# Reading an antibody interface with a BON domain protein, swap by swap

A glutamate sits on a loop between two strands of the target, a BON domain-containing protein from a Gemmatimonadota bacterium, and both chains of an antibody Fv reach toward it. What does the surface around it ask of a binder? Every structure here is a computational prediction, and every outcome comes from scoring its interface, not from measurement.

Target sequence: MSDPDVRAAQKELNDRVLDRPGVTGTAVGLRGEHLCLKVYVTDAEAARKAGIPSSVRGVPVDVEVTGTFRRL

Starting design: VH: EVQLVQSGAEVKKPGASVKVSCKASGYNFVLYGMHWVRQAPGQGLEWIGYIAAYFNKATYRRKFQGRVTMTADTSTSTVYMELSSLRSEDTAVYYCARTLYLSPKNTGLAYWGQGTLVTVSS VL: DVQVTQSPSSLSASVGDRVTITCRSSQSIDEGDEFDSLSWYLHKPGKAPQLLIYEASSRASGVPDRFSGSGSGTDFTLTISSLQPEDFATYYCQQTYGGLYTFGQGTKVEIK

Co-folded model of the target and the binder:
Amino acid sequence: MSDPDVRAAQKELNDRVLDRPGVTGTAVGLRGEHLCLKVYVTDAEAARKAGIPSSVRGVPVDVEVTGTFRRL
Amino acid sequence: EVQLVQSGAEVKKPGASVKVSCKASGYNFVLYGMHWVRQAPGQGLEWIGYIAAYFNKATYRRKFQGRVTMTADTSTSTVYMELSSLRSEDTAVYYCARTLYLSPKNTGLAYWGQGTLVTVSS
Amino acid sequence: DVQVTQSPSSLSASVGDRVTITCRSSQSIDEGDEFDSLSWYLHKPGKAPQLLIYEASSRASGVPDRFSGSGSGTDFTLTISSLQPEDFATYYCQQTYGGLYTFGQGTKVEIK
């Protein structure tokens, strides 16, 4: 998978989750040693309510609770 | 099918550096880390570190900090491991390896290169 | 930092014997994060290592049923229920803890 494919996966994720309450951002990141997309949320309730997919275009999605001050 | 093909054997003198390559195919290269493991003659397996290819970001066993550098070239799906200030005890077969699955938990190293013999002799 | 010790360092056994190899780690994977795990490998001279067991007890694809892994925390066991001639090899456990991989020193299993 090339860099443009990863960016396309992030764009699709953004379209699906960035407008959800408590979602503060996304990023390309690591879960352990493996590439993933990150979704940052204010709290665990926001994570449960946002309908965050487990993967996008074959890229795993990892949800991280960071509080209210996460910026992209 | 997943394949990891390594560069050929190397003979080096003490104090030199060696750079071993590992070309990956059959999977999404940037999704997985690439590990390096060595085995010196008569010794056990020794983990050196791994690289997250997308970020060119590596983690090394403390013993090798300062002597090892791992890099990735995503355009060729190739990882490199460079070991500097070579000593005779660095004589070993060096392997690249990848984990079995994309998993929240590590799943063990399931795919291995054929190995590269590095001989350090005066 | 993590220390992983196998026992025994070597053994001799006959075809058909039940073989048990233990692995002890200085750090418990029960108290670690979601990436902490224990794996077992078989290694023969001139060949790359072969993954046998991952996640302490899951057999890798194509690994015969005679191989099983068990244990948790700091203490793990690889069992070969009926040793076969092709099982002559050196066996390694490997702990993943805090993103670092550590191999045990190995157990050489000799047939006869």

Numbering runs sequentially along each chain, without an antibody numbering scheme. Binder residues carry the label VH or VL; all others belong to the target.

That glutamate is Glu33, initially hydrogen-bonded to VH His35 and VL Tyr101. CDR-H1 lies along the target's N-terminus and Leu35, CDR-H2 covers Val6, Val28 and Leu30, and CDR-H3 meets Arg31, His34 and Pro60. Each step is compared with the running best, at first the starting design.

## Step 1: VH p.Leu31Trp

What happens when a CDR-H1 leucine becomes a bulky tryptophan?

Result: The variant ranks about level with the start, so leucine stays. VH Leu31 rests against Leu35 and Val59 and shares a backbone hydrogen bond with Leu35. Tryptophan keeps both neighbours, adds Val6 and Gly58, and hydrogen-bonds to Asp3. However, the backbone bond disappears, as do the VH Phe55 contact with Leu35 and the VH Thr99 bond to His34. Gains and losses plausibly cancel.

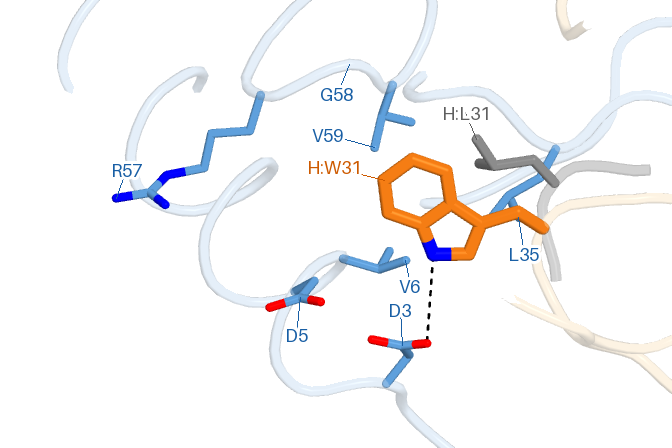
VH p.Leu31Trp, with the old side chain gray, the new one orange, and target residues including Asp3, Val6, Leu35 and Val59 blue. Here and below, any dashes link polar atoms that lie close in one sampled model; the text follows the consensus of the predictions, so the two can differ.

## Step 2: VH p.Phe29Gly

How does the design respond when glycine replaces a phenylalanine in the same loop?

Result: The swap is computed to be strongly unfavorable and is dropped. VH Phe29 only grazes Met1, yet with glycine the binder cannot be placed reliably on the target. So faint a contact does not explain the loss. The ring may support CDR-H1 from within, whereas glycine would leave a cavity and a looser backbone.

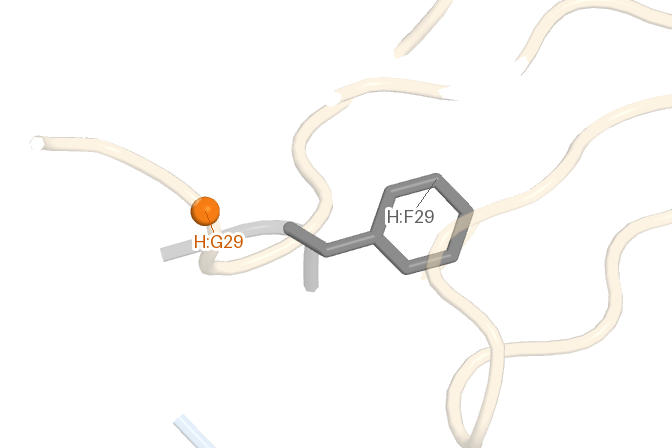
VH p.Phe29Gly, laid onto the earlier design's pose, with no target residue near enough to draw.

## Step 3: VH p.Tyr101Ser

And if a CDR-H3 tyrosine gives way to a small, polar serine?

Result: Serine outperforms tyrosine in silico, giving a new running best. Both residues make only glancing contact with His34, so the contacts offer no explanation. An effect on how the loop settles is possible.

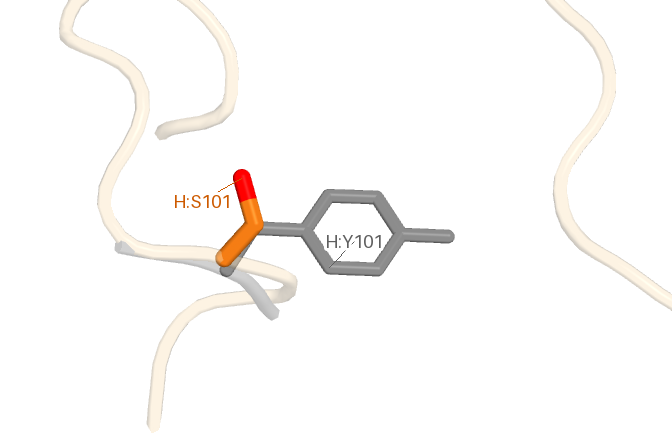
VH p.Tyr101Ser, with no target residue within drawing range.

## Step 4: VH p.Gly33Arg

What follows from putting a positively charged arginine in place of this CDR-H1 glycine?

Result: The design ranks far lower, and the swap is discarded. VH Gly33 forms a backbone-to-backbone hydrogen bond with the target's Glu33, while the arginine variant yields no dependable binding arrangement. Opposite charges can attract, but backbones this close probably leave too little room for a long side chain.

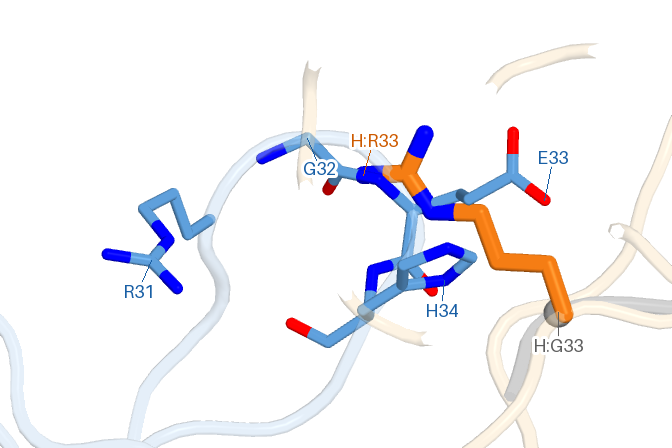
VH p.Gly33Arg, laid onto the earlier design's pose, beside target Arg31, Gly32, Glu33 and His34.

## Step 5: VH p.Val30Thr and VH p.Pro104Thr

How do two threonines fare, one in CDR-H1 and one in CDR-H3?

Result: The pair is inferior by the score, and neither is kept. VH Val30 lies against Met1; threonine, similar in shape but polar, hydrogen-bonds to that residue's backbone instead. VH Thr104 makes fuller contact with Arg31 than the proline does. These contacts do not account for the decline. Lost hydrophobic surface or lost proline rigidity might, but the swaps cannot be judged separately.

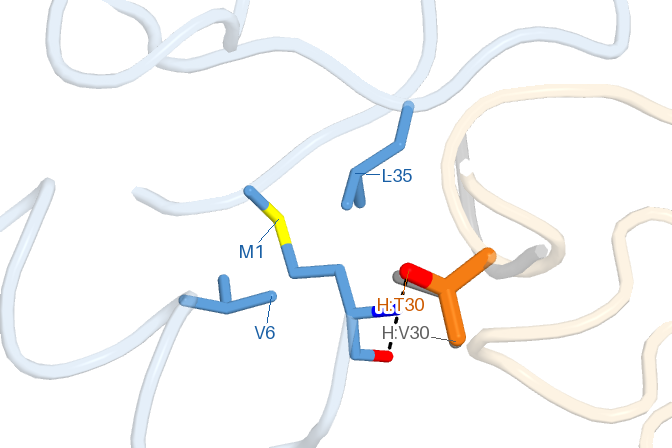
VH p.Val30Thr with target Met1, Val6 and Leu35.

## Step 6: VH p.Asn28Ala

What does trimming a CDR-H1 asparagine to alanine do?

Result: The variant ranks higher and becomes the running best. VH Asn28 leans on Met1, whereas alanine just skims Met1 through Pro4. The larger change is next door: the backbones of VH Phe29 and VH Val30 now hydrogen-bond to Asp3, and the valine shifts its packing from Met1 to Asp3. VH Tyr54 gives up its own bond to Asp3, and VH Leu31 leaves Val59. A smaller residue seems to let the target's N-terminus settle differently, with its aspartate against the loop's backbone.

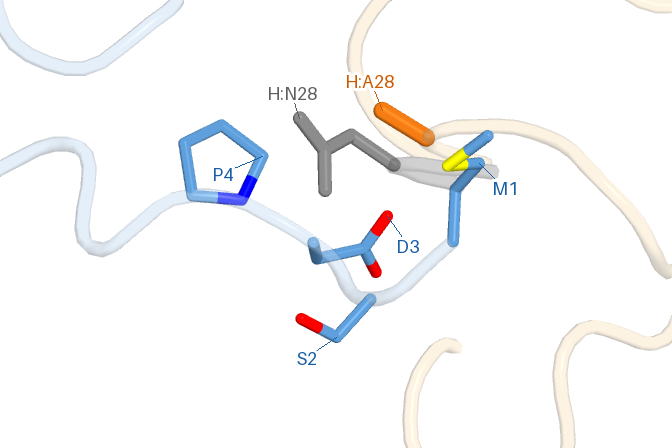
VH p.Asn28Ala with target Met1, Ser2, Asp3 and Pro4.

## Step 7: VH p.Gly26Tyr and VH p.Ala52Phe

Suppose CDR-H1 and CDR-H2 each receive an aromatic ring. What then?

Result: Together they underperform by a wide margin in silico, and both are set aside. VH position 26 hardly reaches Met1 with either residue. VH Ala52 sits against Leu30, and phenylalanine extends that contact to Glu33, His34 and Leu35. VH Ser101 gains a backbone bond to His34 and VL Tyr101 gains packing against Glu33, but VH His35 and VH Thr99 lose their packing against Glu33 and His34, respectively. The phenylalanine may crowd the centre of the site, though neither swap is tested alone.

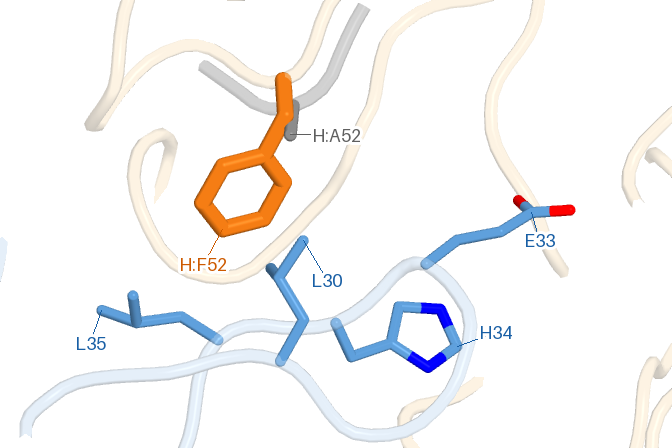
VH p.Ala52Phe with target Leu30, Glu33, His34 and Leu35.

## Step 8: VL p.Phe35Tyr

What difference does a hydroxyl make on this CDR-L1 ring?

Result: The two designs are roughly equal by the score, so phenylalanine remains. Either ring lies against Arg31 and Gly32. The shared aromatic surface apparently does the work, with the hydroxyl adding no new contact.

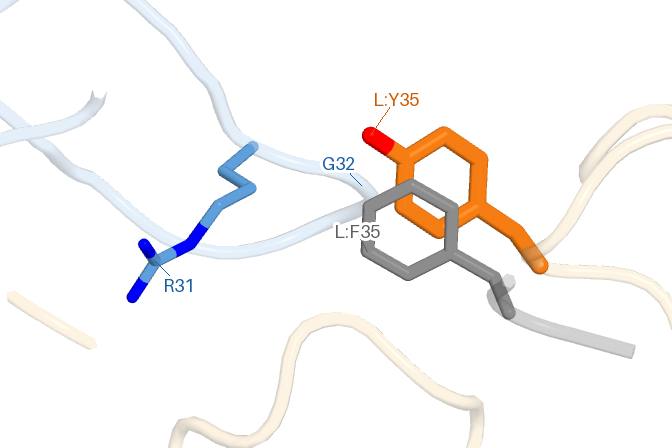
VL p.Phe35Tyr with target Arg31 and Gly32.

## Step 9: VH p.Ala28Thr

How does a branched, polar threonine compare with alanine at this CDR-H1 position?

Result: Threonine ranks far lower, and alanine is retained. Where alanine brushes the N-terminus, threonine presses against Met1. The backbone bonds from VH Phe29 and VH Val30 to Asp3 vanish, and older contacts return: VH Val30 with Met1, VH Leu31 with Val59, and VH Tyr54 with Asp3. Threonine thus resembles asparagine, suggesting that both are too large for the arrangement alanine permits.

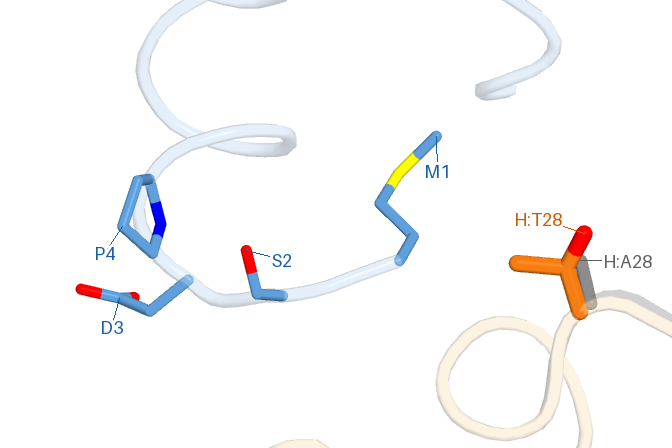
VH p.Ala28Thr with target Met1, Ser2, Asp3 and Pro4.

## Step 10: VH p.Ala28Gly

What if the same alanine becomes glycine?

Result: The swap is computed to be about neutral, leaving the running best unchanged. Glycine lightly touches Met1, Ser2 and Asp3, missing only alanine's faint contact with Pro4. Across the residues tried here, smallness appears to matter more than anything the methyl group contributes.

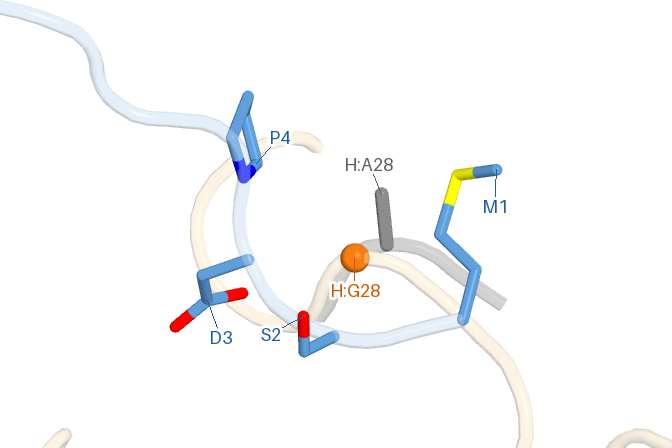
VH p.Ala28Gly with target Met1, Ser2, Asp3 and Pro4.

## Step 11: VH p.Tyr54Arg

Where does the design land when a CDR-H2 tyrosine becomes arginine?

Result: It is markedly inferior by the score, so tyrosine stays. VH Tyr54 covers the hydrophobic Val6, Val28 and Leu35. Arginine retains only Leu35 and brings its positive charge near Arg7. Other packing goes too: VH Val30 with Pro4, VH Phe55 with Leu35, and VH Thr99 with His34. Charge repulsion and poorer coverage of the nonpolar patch probably both contribute.

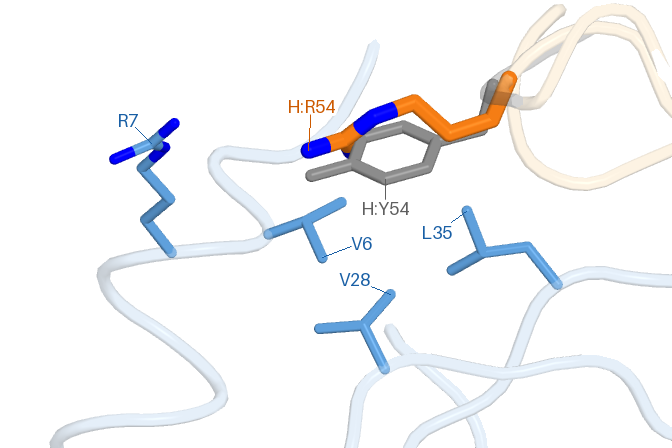
VH p.Tyr54Arg with target Val6, Arg7, Val28 and Leu35.

## Step 12: VH p.Phe55Ser

How does serine do in place of the neighbouring CDR-H2 phenylalanine?

Result: Serine heavily underperforms in silico and is not adopted. VH Phe55 spans Val28, Gly29, Leu30 and Leu35; without it, the prediction settles on no trustworthy complex. A broad ring suits this nonpolar strand surface, which a short polar side chain presumably cannot cover.

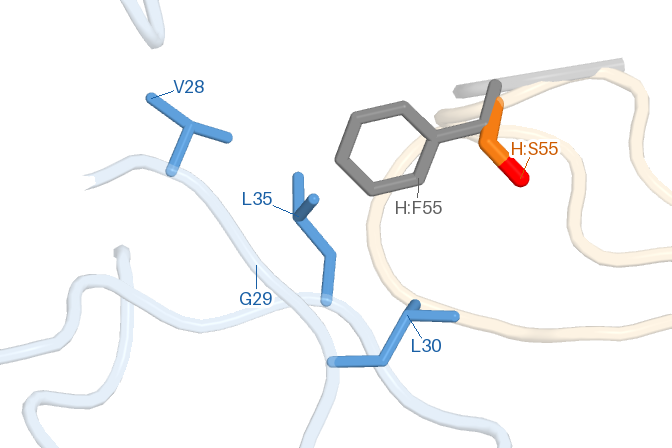
VH p.Phe55Ser, laid onto the earlier design's pose, with target Val28, Gly29, Leu30 and Leu35.

## Step 13: VH p.Val30Ile and VH p.Gly33Ala

What comes of adding one carbon at each of two CDR-H1 positions?

Result: The pair is computed to be favorable, and both swaps enter the running best. VH Ile30 preserves valine's backbone bond to Asp3 and its packing against Asp3 and Pro4, while also reaching Leu35. VH Gly33, by now only brushing Glu33 and His34, becomes an alanine that nestles against Glu33, although VH His35 loses its packing there. Modest additions may fill small gaps, but neither swap can take the credit alone.

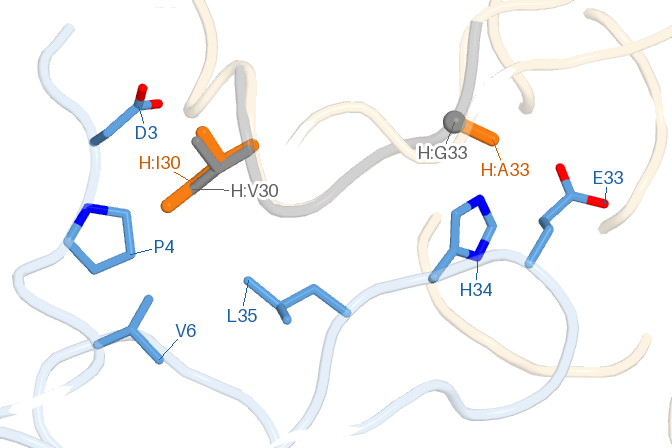
VH p.Val30Ile and VH p.Gly33Ala with target Asp3, Pro4, Val6, Glu33, His34 and Leu35.

## Step 14: VH p.Tyr27Met and VH p.Tyr32Asp

What happens when two CDR-H1 tyrosines become methionine and aspartate?

Result: This variant ranks far lower, and both tyrosines are kept. VH Tyr27 grazes Met1 and VH Tyr32 rests on His34, but neither replacement holds a consistent target contact. The binder shifts, VH Thr99 loses its hydrogen bond to His34, and VH Leu102 parts from His34 and Pro60. Losing the ring beside His34 is a plausible cause, though the methionine could also disturb the loop.

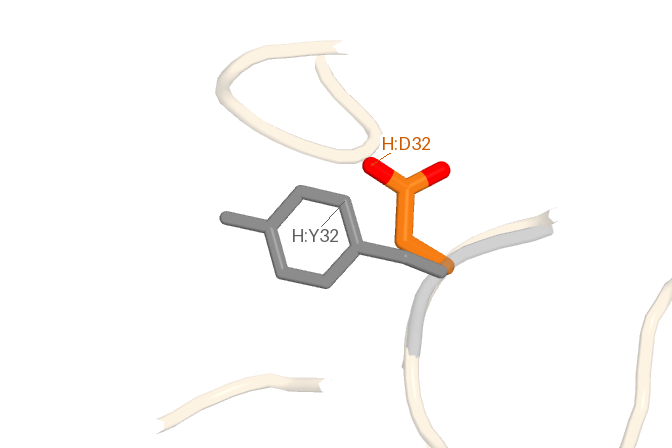
VH p.Tyr32Asp, with the old binder laid onto the new pose and no target residue near enough to draw.

## Step 15: VH p.Ala33Leu

How does leucine compare with alanine at this position in CDR-H1?

Result: Leucine is far inferior by the score, so alanine remains. It keeps alanine's contact with Glu33 and adds Leu30, but VH Tyr50 no longer packs against Glu33, nor VH Leu102 against Pro60. Taken with the arginine variant, this suggests a tight space that accepts glycine or alanine, while larger residues displace their neighbours.

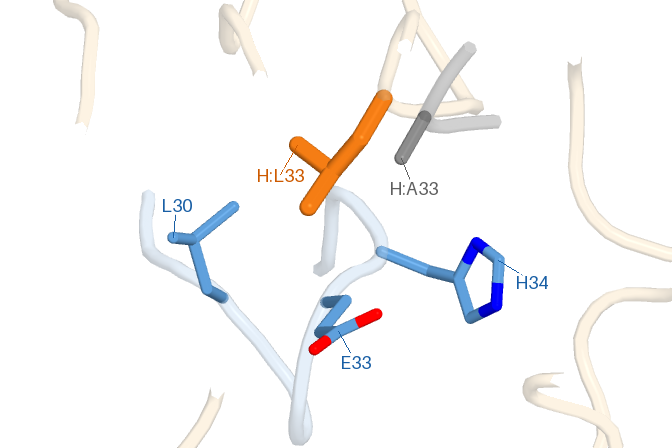
VH p.Ala33Leu with target Leu30, Glu33 and His34.

## The design with VH p.Asn28Ala, p.Val30Ile, p.Gly33Ala and p.Tyr101Ser

The overall best is the design from step 13. It ranks far higher than the start, and its interface is predicted with confidence.

Final design: VH: EVQLVQSGAEVKKPGASVKVSCKASGYAFILYAMHWVRQAPGQGLEWIGYIAAYFNKATYRRKFQGRVTMTADTSTSTVYMELSSLRSEDTAVYYCARTLSLSPKNTGLAYWGQGTLVTVSS VL: DVQVTQSPSSLSASVGDRVTITCRSSQSIDEGDEFDSLSWYLHKPGKAPQLLIYEASSRASGVPDRFSGSGSGTDFTLTISSLQPEDFATYYCQQTYGGLYTFGQGTKVEIK

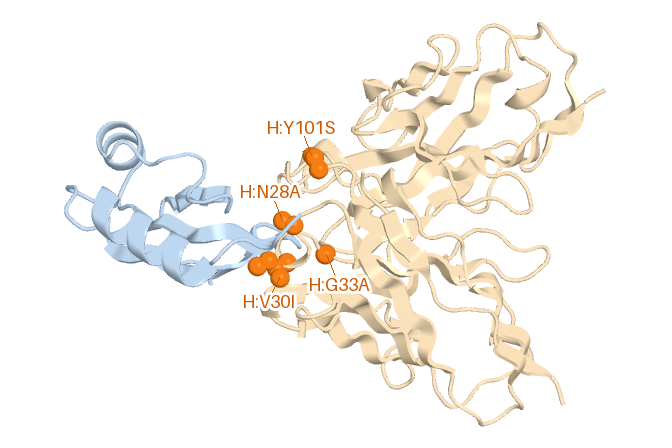
The whole final complex, with the target pale blue, the binder pale orange, and side chains that differ from the start as orange spheres.

So what does this target want from a binder? Over the nonpolar patch of Val6, Val28, Leu30 and Leu35, the predictions favor aromatic rings at VH positions 54 and 55. Beside them, hydrophobic VH Ile30 and VH Leu31 meet Pro4 and Leu35. Alanine or glycine is preferred at VH position 28, apparently letting the CDR-H1 backbone hydrogen-bond to Asp3.

Around Glu33, the favored model has hydrogen bonds from VH His35 and VL Tyr101, packing from VH Tyr50, and small residues at VH position 33 and probably 52. His34 is held by VH Tyr32, VH Thr99 and VH Leu102. Arg31 forms a salt bridge with VL Glu34 and lies against VH Pro104 and VL position 35, where phenylalanine and tyrosine serve alike. Serine is preferred to tyrosine at VH position 101, for reasons the contacts leave open.

For predicted binding, avoid bulk beside Glu33, positive charge near Arg7, and removal of the CDR-H2 rings. The predictions also favor keeping VH Phe29, even though it scarcely meets the target.